# Editing a nanobody against a Leptospira epimerase

The target was dTDP-4-dehydrorhamnose 3,5-epimerase from Leptospira kmetyi.

Target sequence: MVPGAVKAWKRHRRQTQNLTVPIGRVRFAIWDDREDSPTRGTVYMVELGRPDHYRRLRIPAGLWYGFCCLSPQPALIANCADLPHDPHDAELRPQDDARIPYSW

Starting nanobody, numbered sequentially along the chain: QVQLQESGGGLVQAGGSLRLSCAASGSVSSITREGWYRQAPGKLRELVAAITSSGKAYYADSVKGRFTISRDNAKNTVYLQMNSLKAEDTAVYYCNAFVRRGQYIKQYWGQGTQVTVSS

Structure prediction before any mutation:
Amino acid sequence: MVPGAVKAWKRHRRQTQNLTVPIGRVRFAIWDDREDSPTRGTVYMVELGRPDHYRRLRIPAGLWYGFCCLSPQPALIANCADLPHDPHDAELRPQDDARIPYSW
Amino acid sequence: QVQLQESGGGLVQAGGSLRLSCAASGSVSSITREGWYRQAPGKLRELVAAITSSGKAYYADSVKGRFTISRDNAKNTVYLQMNSLKAEDTAVYYCNAFVRRGQYIKQYWGQGTQVTVSS
């Protein structure tokens, strides 16, 4: 992932994402629009990367998420999903979709 | 906290116009986006128009060319000018705002104002 690149927005129906950033620095944004969620209407933002923010980010199914590279060098994002890849599990929206209240 | 107060709703004939206002108070400098949603009986709440703190506007396809969102920064007020109103525009209109608080952006809602378009 090159500096300044943005990849947004994705939502999985069943799959949980488990993400780390072993190289570089990445900001994640997570939008919760689930009908029955106690955190509905919230965007959560978190930065991952070494050394200060090396941790695992778990994104449950049903949440919209995206990310962008903050570091001046390319970033590596590693993902250990809880289910095998299924291209029909994912929904996409454009990064500038106004229904998602976050601007990159 | 942010408080939102809507005004300007009412009864109007088809083809007429209304201007809704949403006055924000409280932590207004942290607002990143404001908008108008509407909900008709038996329907889901839908986004009508939104404006970012930088002034970029969005409109739902059903209202493009008829509705205009604008912002008066001095009054911390967002307006929805609704022209060429149709019966289908009848709904409760809600102002909302998104406010940045550290790692979170949270939304706040007004109480809603009724717009009724008669033929």

Every structure and every effect on binding described here was computed, not measured.

## CDR2 and the CDR3 strand

The first step made the edit K56S in the binder's CDR2. The variant was predicted to be a better binder than the starting design, and it became the baseline. Lys56 had made no steady contact, whereas Ser56 brushed the target's loop residues Asp96 and Ala98. The binder's Thr32 and Arg33 gained hydrogen bonds to the target backbone at Pro101 and Arg99, respectively, and its Ala50 settled against target Ala98, although its Gln107 stopped packing against target Gly41. A small side chain may have let the loop sit more snugly.

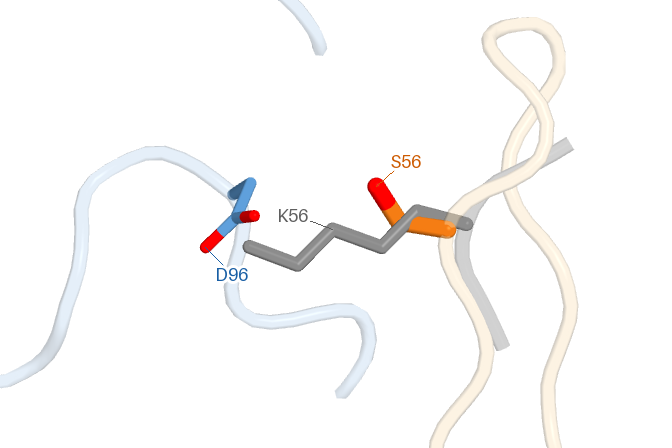
K56S near target Asp96, with the old binder laid onto the new pose, the old side chain gray, the new one orange and the target blue. Each close-up shows one of several predicted models, with close polar atoms joined by dashes; the description keeps to bonds found in a majority of the models.

Next came Q107D in CDR3, and my read of the prediction was a large loss in affinity. Gln107 had only grazed the target's Arg40 and Gly41, yet with aspartate the binder could not be placed reliably. An acid near an arginine might have seemed attractive, and the light original contacts did not explain the loss.

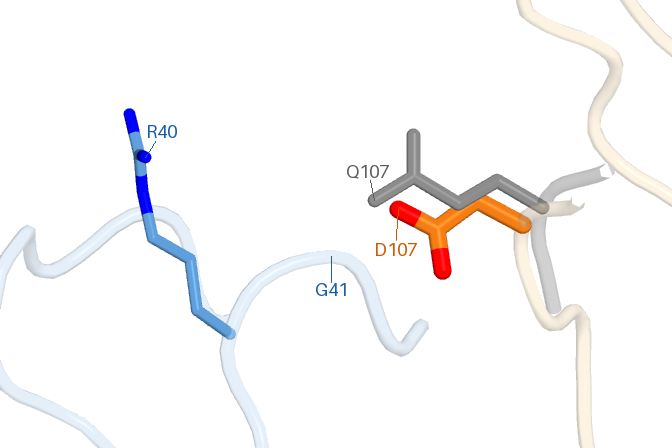
Q107D beside target Arg40 and Gly41.

Relative to the baseline, the combination of S53A, S54V, A57T and I105L made the modelled interaction much weaker. In CDR2, positions 53 and 54 lost their faint contact with target Ser103, while Thr57 still skimmed target Ala98. In CDR3, Leu105 kept isoleucine's contacts and added target Pro101. The binder's Leu47 gained packing against target Arg99, but its Arg100 came close to target Arg27. Repulsion between those positive charges may have contributed, though no single edit could be blamed.

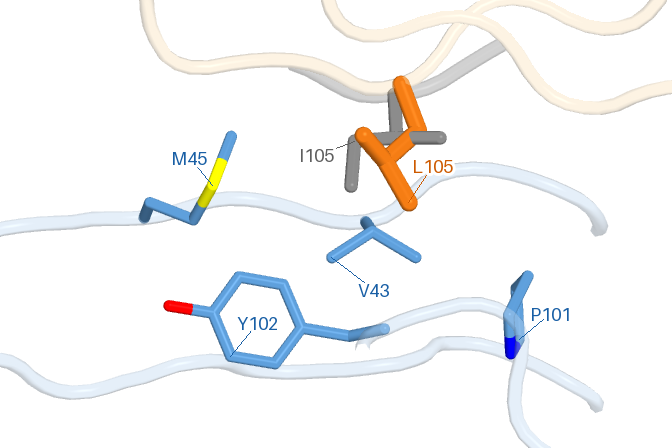
I105L among target Val43, Met45, Pro101 and Tyr102.

R33T, S56K, A57L and Q103N were assessed together, and the computed verdict was detrimental. In CDR1, Thr33 lost arginine's hydrogen bonds to the backbone of target Ala98 and Arg99, and scarcely reached Pro101. The binder's Asn103 kept a backbone-to-backbone bond with target Met45 but no longer rested against Tyr44, while its Leu57 remained a marginal contact. S56K undid the earlier gain, making it a plausible contributor, though this step did not separate the edits.

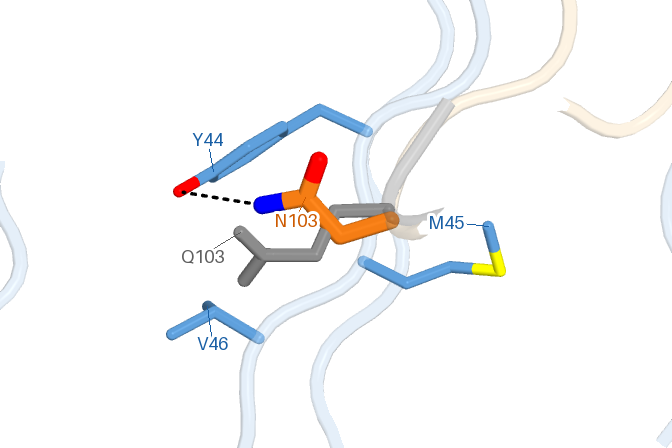
Q103N alongside target Tyr44, Met45 and Val46.

## CDR3 along the target's strands

The R100E variant was predicted to bind about as well as the baseline, and was not kept. Glu100 lay against target Met45 just as Arg100 had, and the binder's Gln103 gained a hydrogen bond to target Tyr44. Since reversing the charge mattered so little, the contact probably relied on the hydrocarbon stretch that both side chains share.

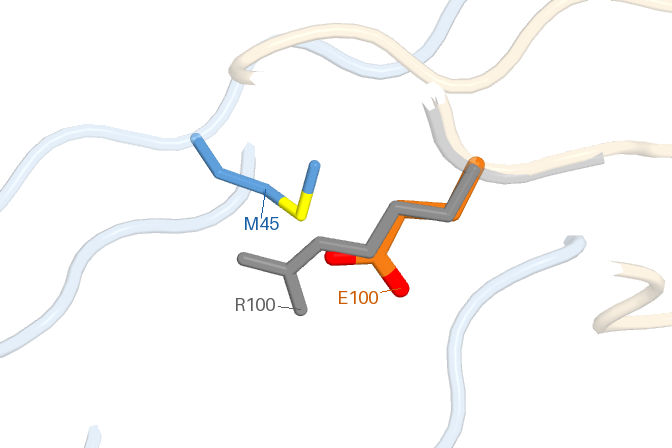
R100E next to target Met45.

For Q103D, the prediction pointed to a loss in affinity. Gln103 had leaned on target Tyr44, paired its backbone with that of target Met45, and made a further hydrogen bond to the same backbone. Asp103 retained only the pairing. The binder's Tyr104 also came off target Thr42, and its Ala50 off target Ala98. A charged carboxylate is costly to take out of water, and may have been a poor neighbour for the aromatic ring.

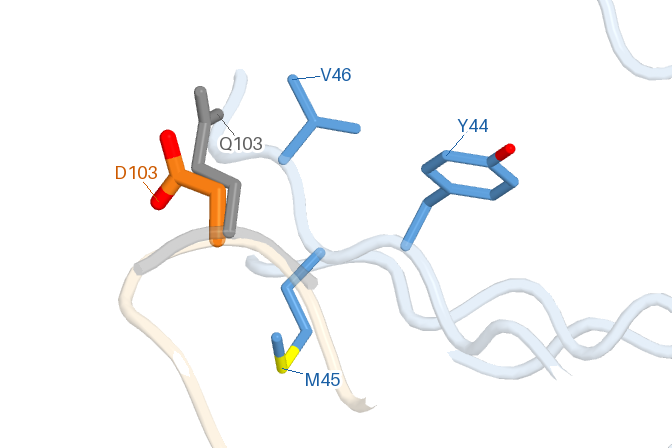
Q103D with target Tyr44, Met45 and Val46.

Compared with the baseline, F98Y weakened the predicted interaction. The binder's Phe98 had nestled against target Trp31 and Pro101. Tyr98 kept Pro101 but exchanged Trp31 for Gly41, and the binder's Ala50 lost its packing against target Ala98. Tyrosine adds only a hydroxyl, so the bulk or polarity of that group probably displaced the ring from its greasy partner.

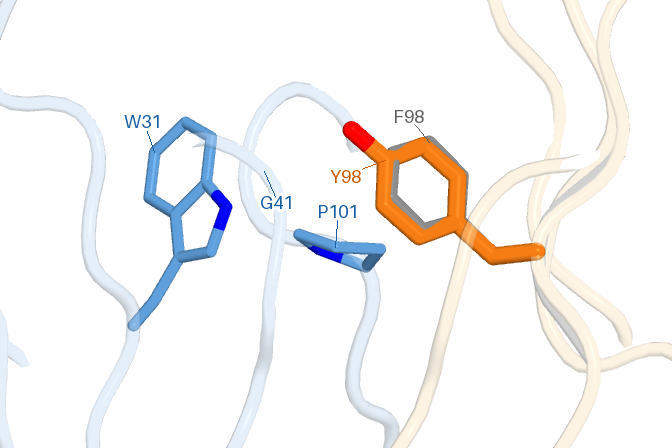
F98Y amid target Trp31, Gly41 and Pro101.

The next step combined Y58F, F98L, R100N and Q107R, and the computed verdict was strongly detrimental. In the baseline, the binder's Tyr58 had covered target Ala98 and Arg99, while the edited CDR3 residues had met target Trp31, Pro101 and Met45 and skirted Arg40 and Gly41. The variant had no dependable bound arrangement, leaving no new contacts to inspect and no way to assign the loss to one edit.

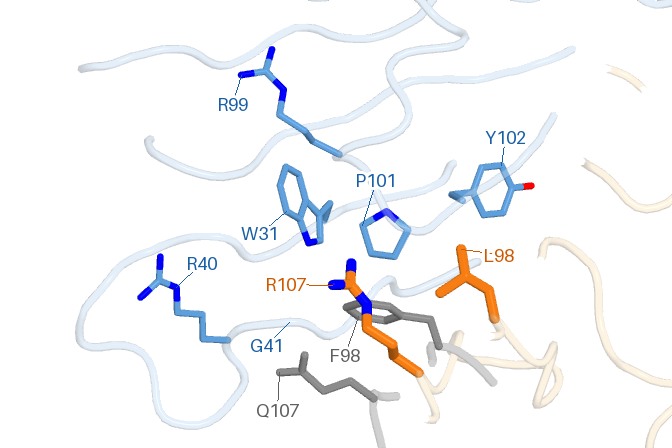
F98L and Q107R with target Trp31, Arg40, Gly41, Arg99, Pro101 and Tyr102.

## Around the target's Pro101 and Tyr102

With T32Y in CDR1, the nanobody was expected to be about as good a binder as the baseline, which stayed in place. Thr32 had hydrogen-bonded to the backbone of target Pro101; Tyr32 instead lay against target Tyr102 and bonded to the backbone of Ser103. The binder's Gln107 engaged target Gly41 and its Leu47 met target Ala98, but its Ala50 and Thr52 left that alanine, and its Arg33 lost the bond to target Arg99. Gains and losses apparently cancelled.

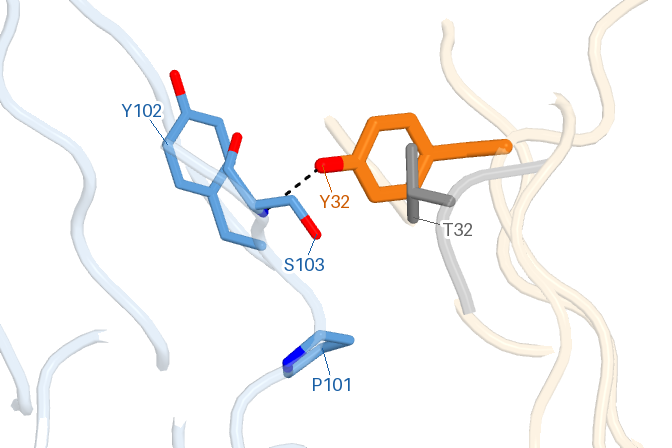
T32Y by target Pro101, Tyr102 and Ser103.

I read I105N as a large predicted loss in affinity. The binder's Ile105 had paired its backbone with target Val43 and pressed its side chain against Val43, Met45 and Tyr102. Asn105 kept the pairing, added a hydrogen bond to target Val43 and touched Thr42, but gave up Met45 and Tyr102. The binder's Phe98 also left target Trp31, and its Arg100 approached the like-charged target Arg27. The extra bond seemed poor compensation for putting a polar amide on a hydrophobic patch.

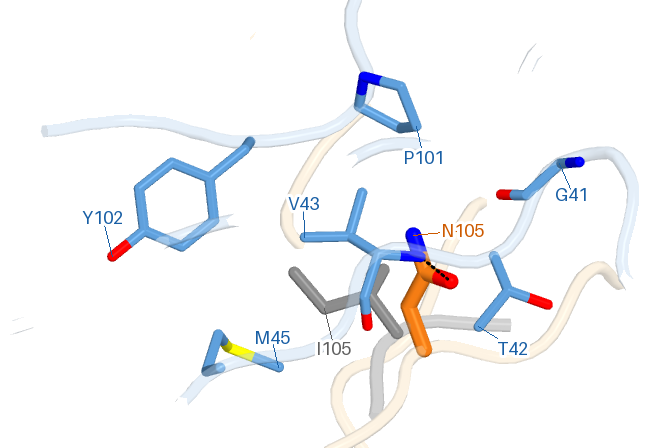
I105N with target Gly41, Thr42, Val43, Met45, Pro101 and Tyr102.

S54R in CDR2 made the modelled interaction stronger, and it joined K56S in the baseline. Ser54 had hardly reached target Ser103. Arg54 lay along that residue and hydrogen-bonded to the backbone of target Trp104. Arginine's long stem and hydrogen-donating tip probably bridged a gap that serine could not, with no acidic partner required.

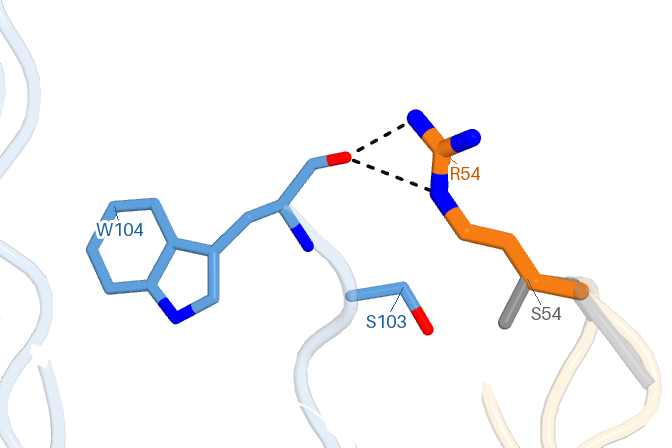
S54R beside target Ser103 and Trp104.

F98Y was tried on this new baseline, and the computed verdict was unfavorable. Once more the binder's ring traded target Trp31 for Gly41 while holding on to Pro101. Glycine has no side chain, so it presumably offered little to replace the broad surface of a tryptophan.

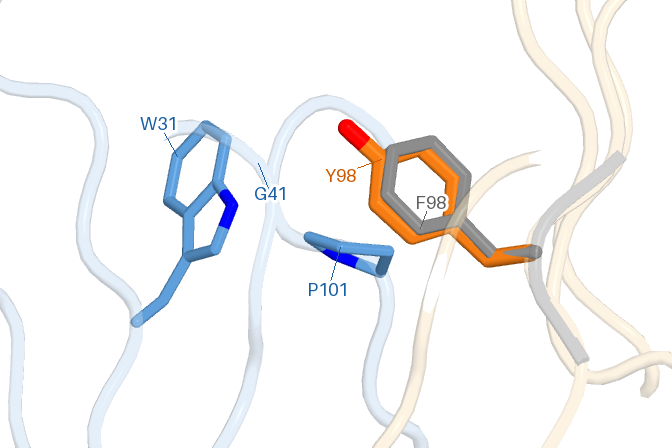
F98Y with target Trp31, Gly41 and Pro101.

A variant carrying T32I, Y58I, R100V and I105F was predicted to be a far worse binder than the baseline. No trustworthy pose emerged. The edits removed the hydroxyl of Thr32 near target Pro101 and the ring of Tyr58 over target Ala98 and Arg99, and they reshaped side chains facing target Met45. Any of these changes could have mattered.

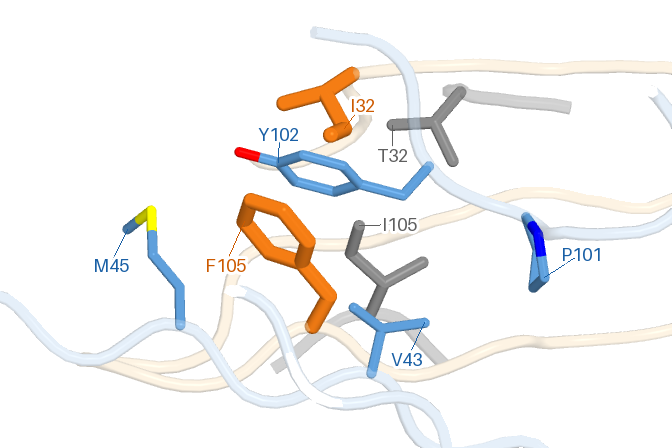
I105F and T32I near target Val43, Met45, Pro101 and Tyr102.

For T32H, R33Y, S56K and I105W together, my read was a steep drop in predicted affinity. Here too the binder's placement was uncertain. Rings replaced the CDR1 residues that had bonded to the target's loop backbone, lysine returned at position 56, and tryptophan had to fit where isoleucine had met target Val43, Met45 and Tyr102. Crowding was plausible, but there were no reliable contacts to confirm it.

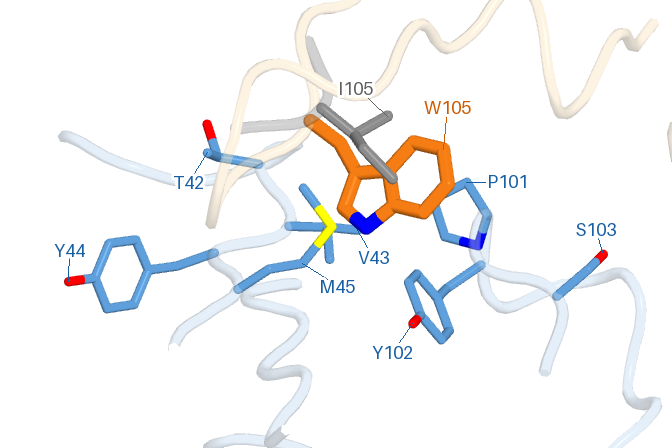
I105W, with the variant laid onto the earlier design's pose, near target Thr42 to Met45 and Pro101 to Ser103.

## The target's Ala98 loop and neighbouring strands

Relative to the baseline, A57I in CDR2 strengthened the predicted interaction, and it was carried forward. Ile57 made only glancing contact with target Ala98, as alanine had. The difference appeared next door, where the binder's Ser56 gained a hydrogen bond to the backbone of target Asp96. Isoleucine may have helped indirectly by positioning its neighbour.

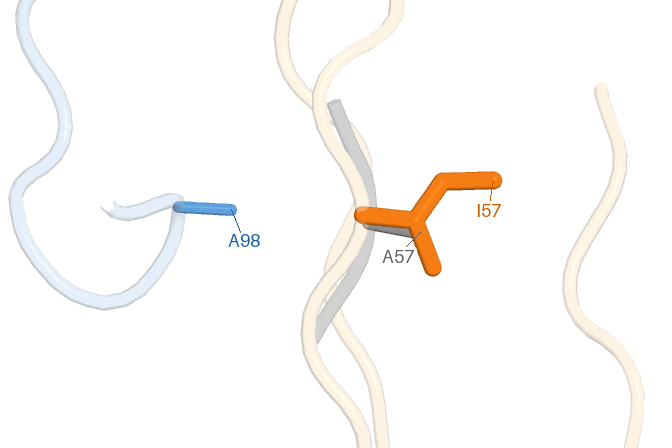
A57I near target Ala98.

F98Y was then assessed with Ile57 in place, and the computed verdict was detrimental. Tyr98 again touched target Gly41 and Pro101 and lost Trp31. The same result on different baselines suggested a local mismatch that improvements in CDR2 could not repair.

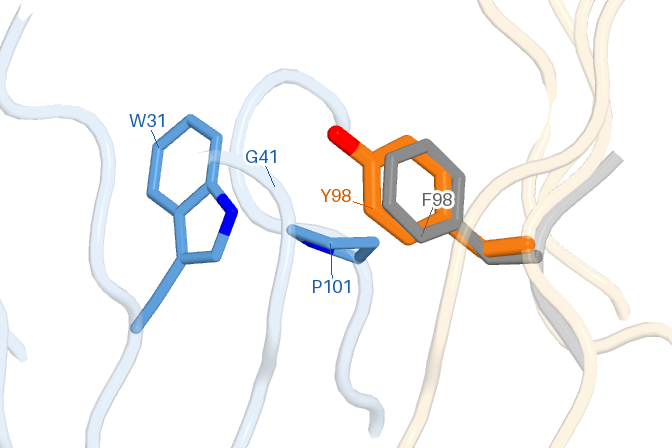
F98Y beside target Trp31, Gly41 and Pro101.

The F98V variant was expected to bind far worse than the baseline. Val98 still met target Pro101 but fell short of Trp31. The binder's Thr32 also lost its bond to target Pro101, and its Arg54 lost hold of target Ser103 and Trp104. Hydrophobicity alone was apparently insufficient, and phenylalanine's reach may have helped seat the other binder loops.

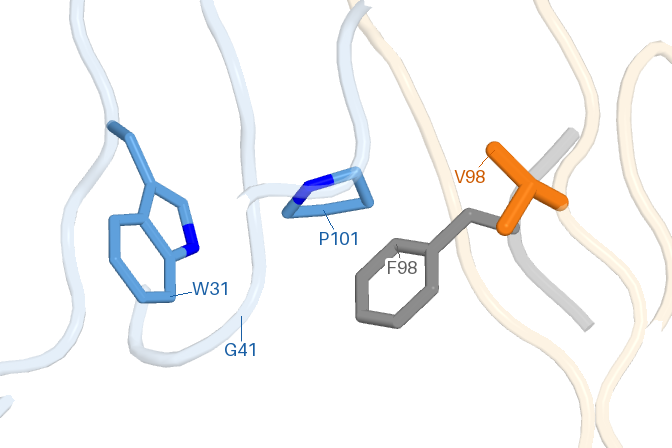
F98V among target Trp31, Gly41 and Pro101.

R33A, Q103N, Y104L and Q107R came as a set, which I read as a predicted gain in affinity; the variant became the baseline. The binder's Ala33 stayed against target Pro101 despite losing arginine's hydrogen bonds. Its Asn103 lacked glutamine's extra bond but kept the backbone pairing with target Met45 and, this time, the packing against Tyr44. Its Leu104 held target Tyr44 and released Thr42. The binder's Arg107 paired its backbone with target Gly41, which its Phe98 now also touched without leaving Trp31.

A better-seated CDR3 may have outweighed the lost contacts, but no edit could be credited alone. Q103N and Q107R had each appeared in a losing combination, a reminder that a group's outcome says little about any one member.

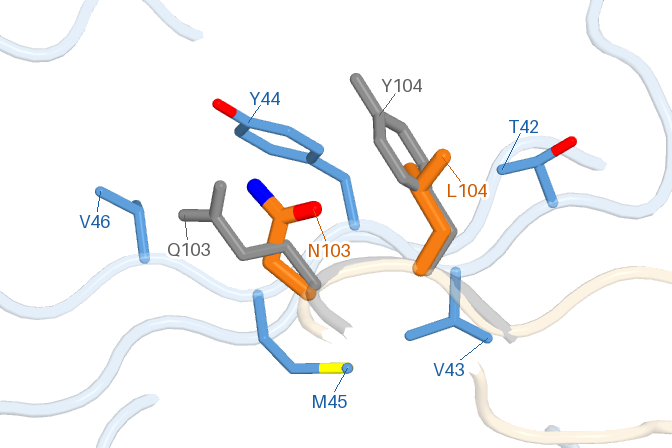
Q103N and Y104L along target Thr42, Val43, Tyr44, Met45 and Val46.

## The whole interface

The best design overall carried R33A, S54R, K56S, A57I, Q103N, Y104L and Q107R. It was predicted to bind far better than the starting nanobody, with a confidently modelled interface.

Final sequence: QVQLQESGGGLVQAGGSLRLSCAASGSVSSITAEGWYRQAPGKLRELVAAITSRGSIYYADSVKGRFTISRDNAKNTVYLQMNSLKAEDTAVYYCNAFVRRGNLIKRYWGQGTQVTVSS

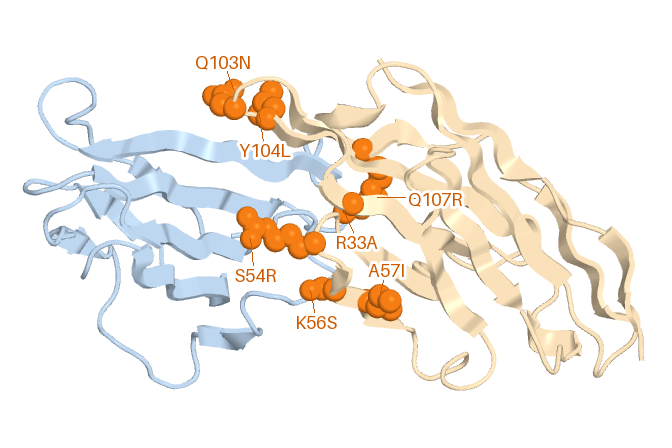
The whole final complex, with the target pale blue, the binder pale orange and the side chains that differ from the start as orange spheres.

The predictions favored a binder whose CDR3 ran along the target's strand, with positions 103, 105 and 107 pairing backbone to backbone with target Met45, Val43 and Gly41. The clearest side-chain preferences were hydrophobic: phenylalanine at binder position 98 against target Trp31 and Pro101, and isoleucine at 105 against target Val43 and Met45. A neutral amide at 103 and leucine or tyrosine at 104 suited target Tyr44, while position 100 accepted either charge.

Against the target's loop, the predictions favored a small serine at binder position 56, isoleucine beside it, and a long hydrogen-bond donor, arginine, at 54. The binder's Ala50, Thr52 and Tyr58 covered target Ala98, and its Thr32 and Ala33 met target Pro101, although tyrosine did about as well at 32.

The choices to avoid, by the same predictions, were tyrosine or valine at binder position 98, polar asparagine at 105, aspartate at 103 or 107, and lysine at 56. Leucine and aromatic residues at 105 appeared only in losing combinations, so they remained suspect without having been tested alone.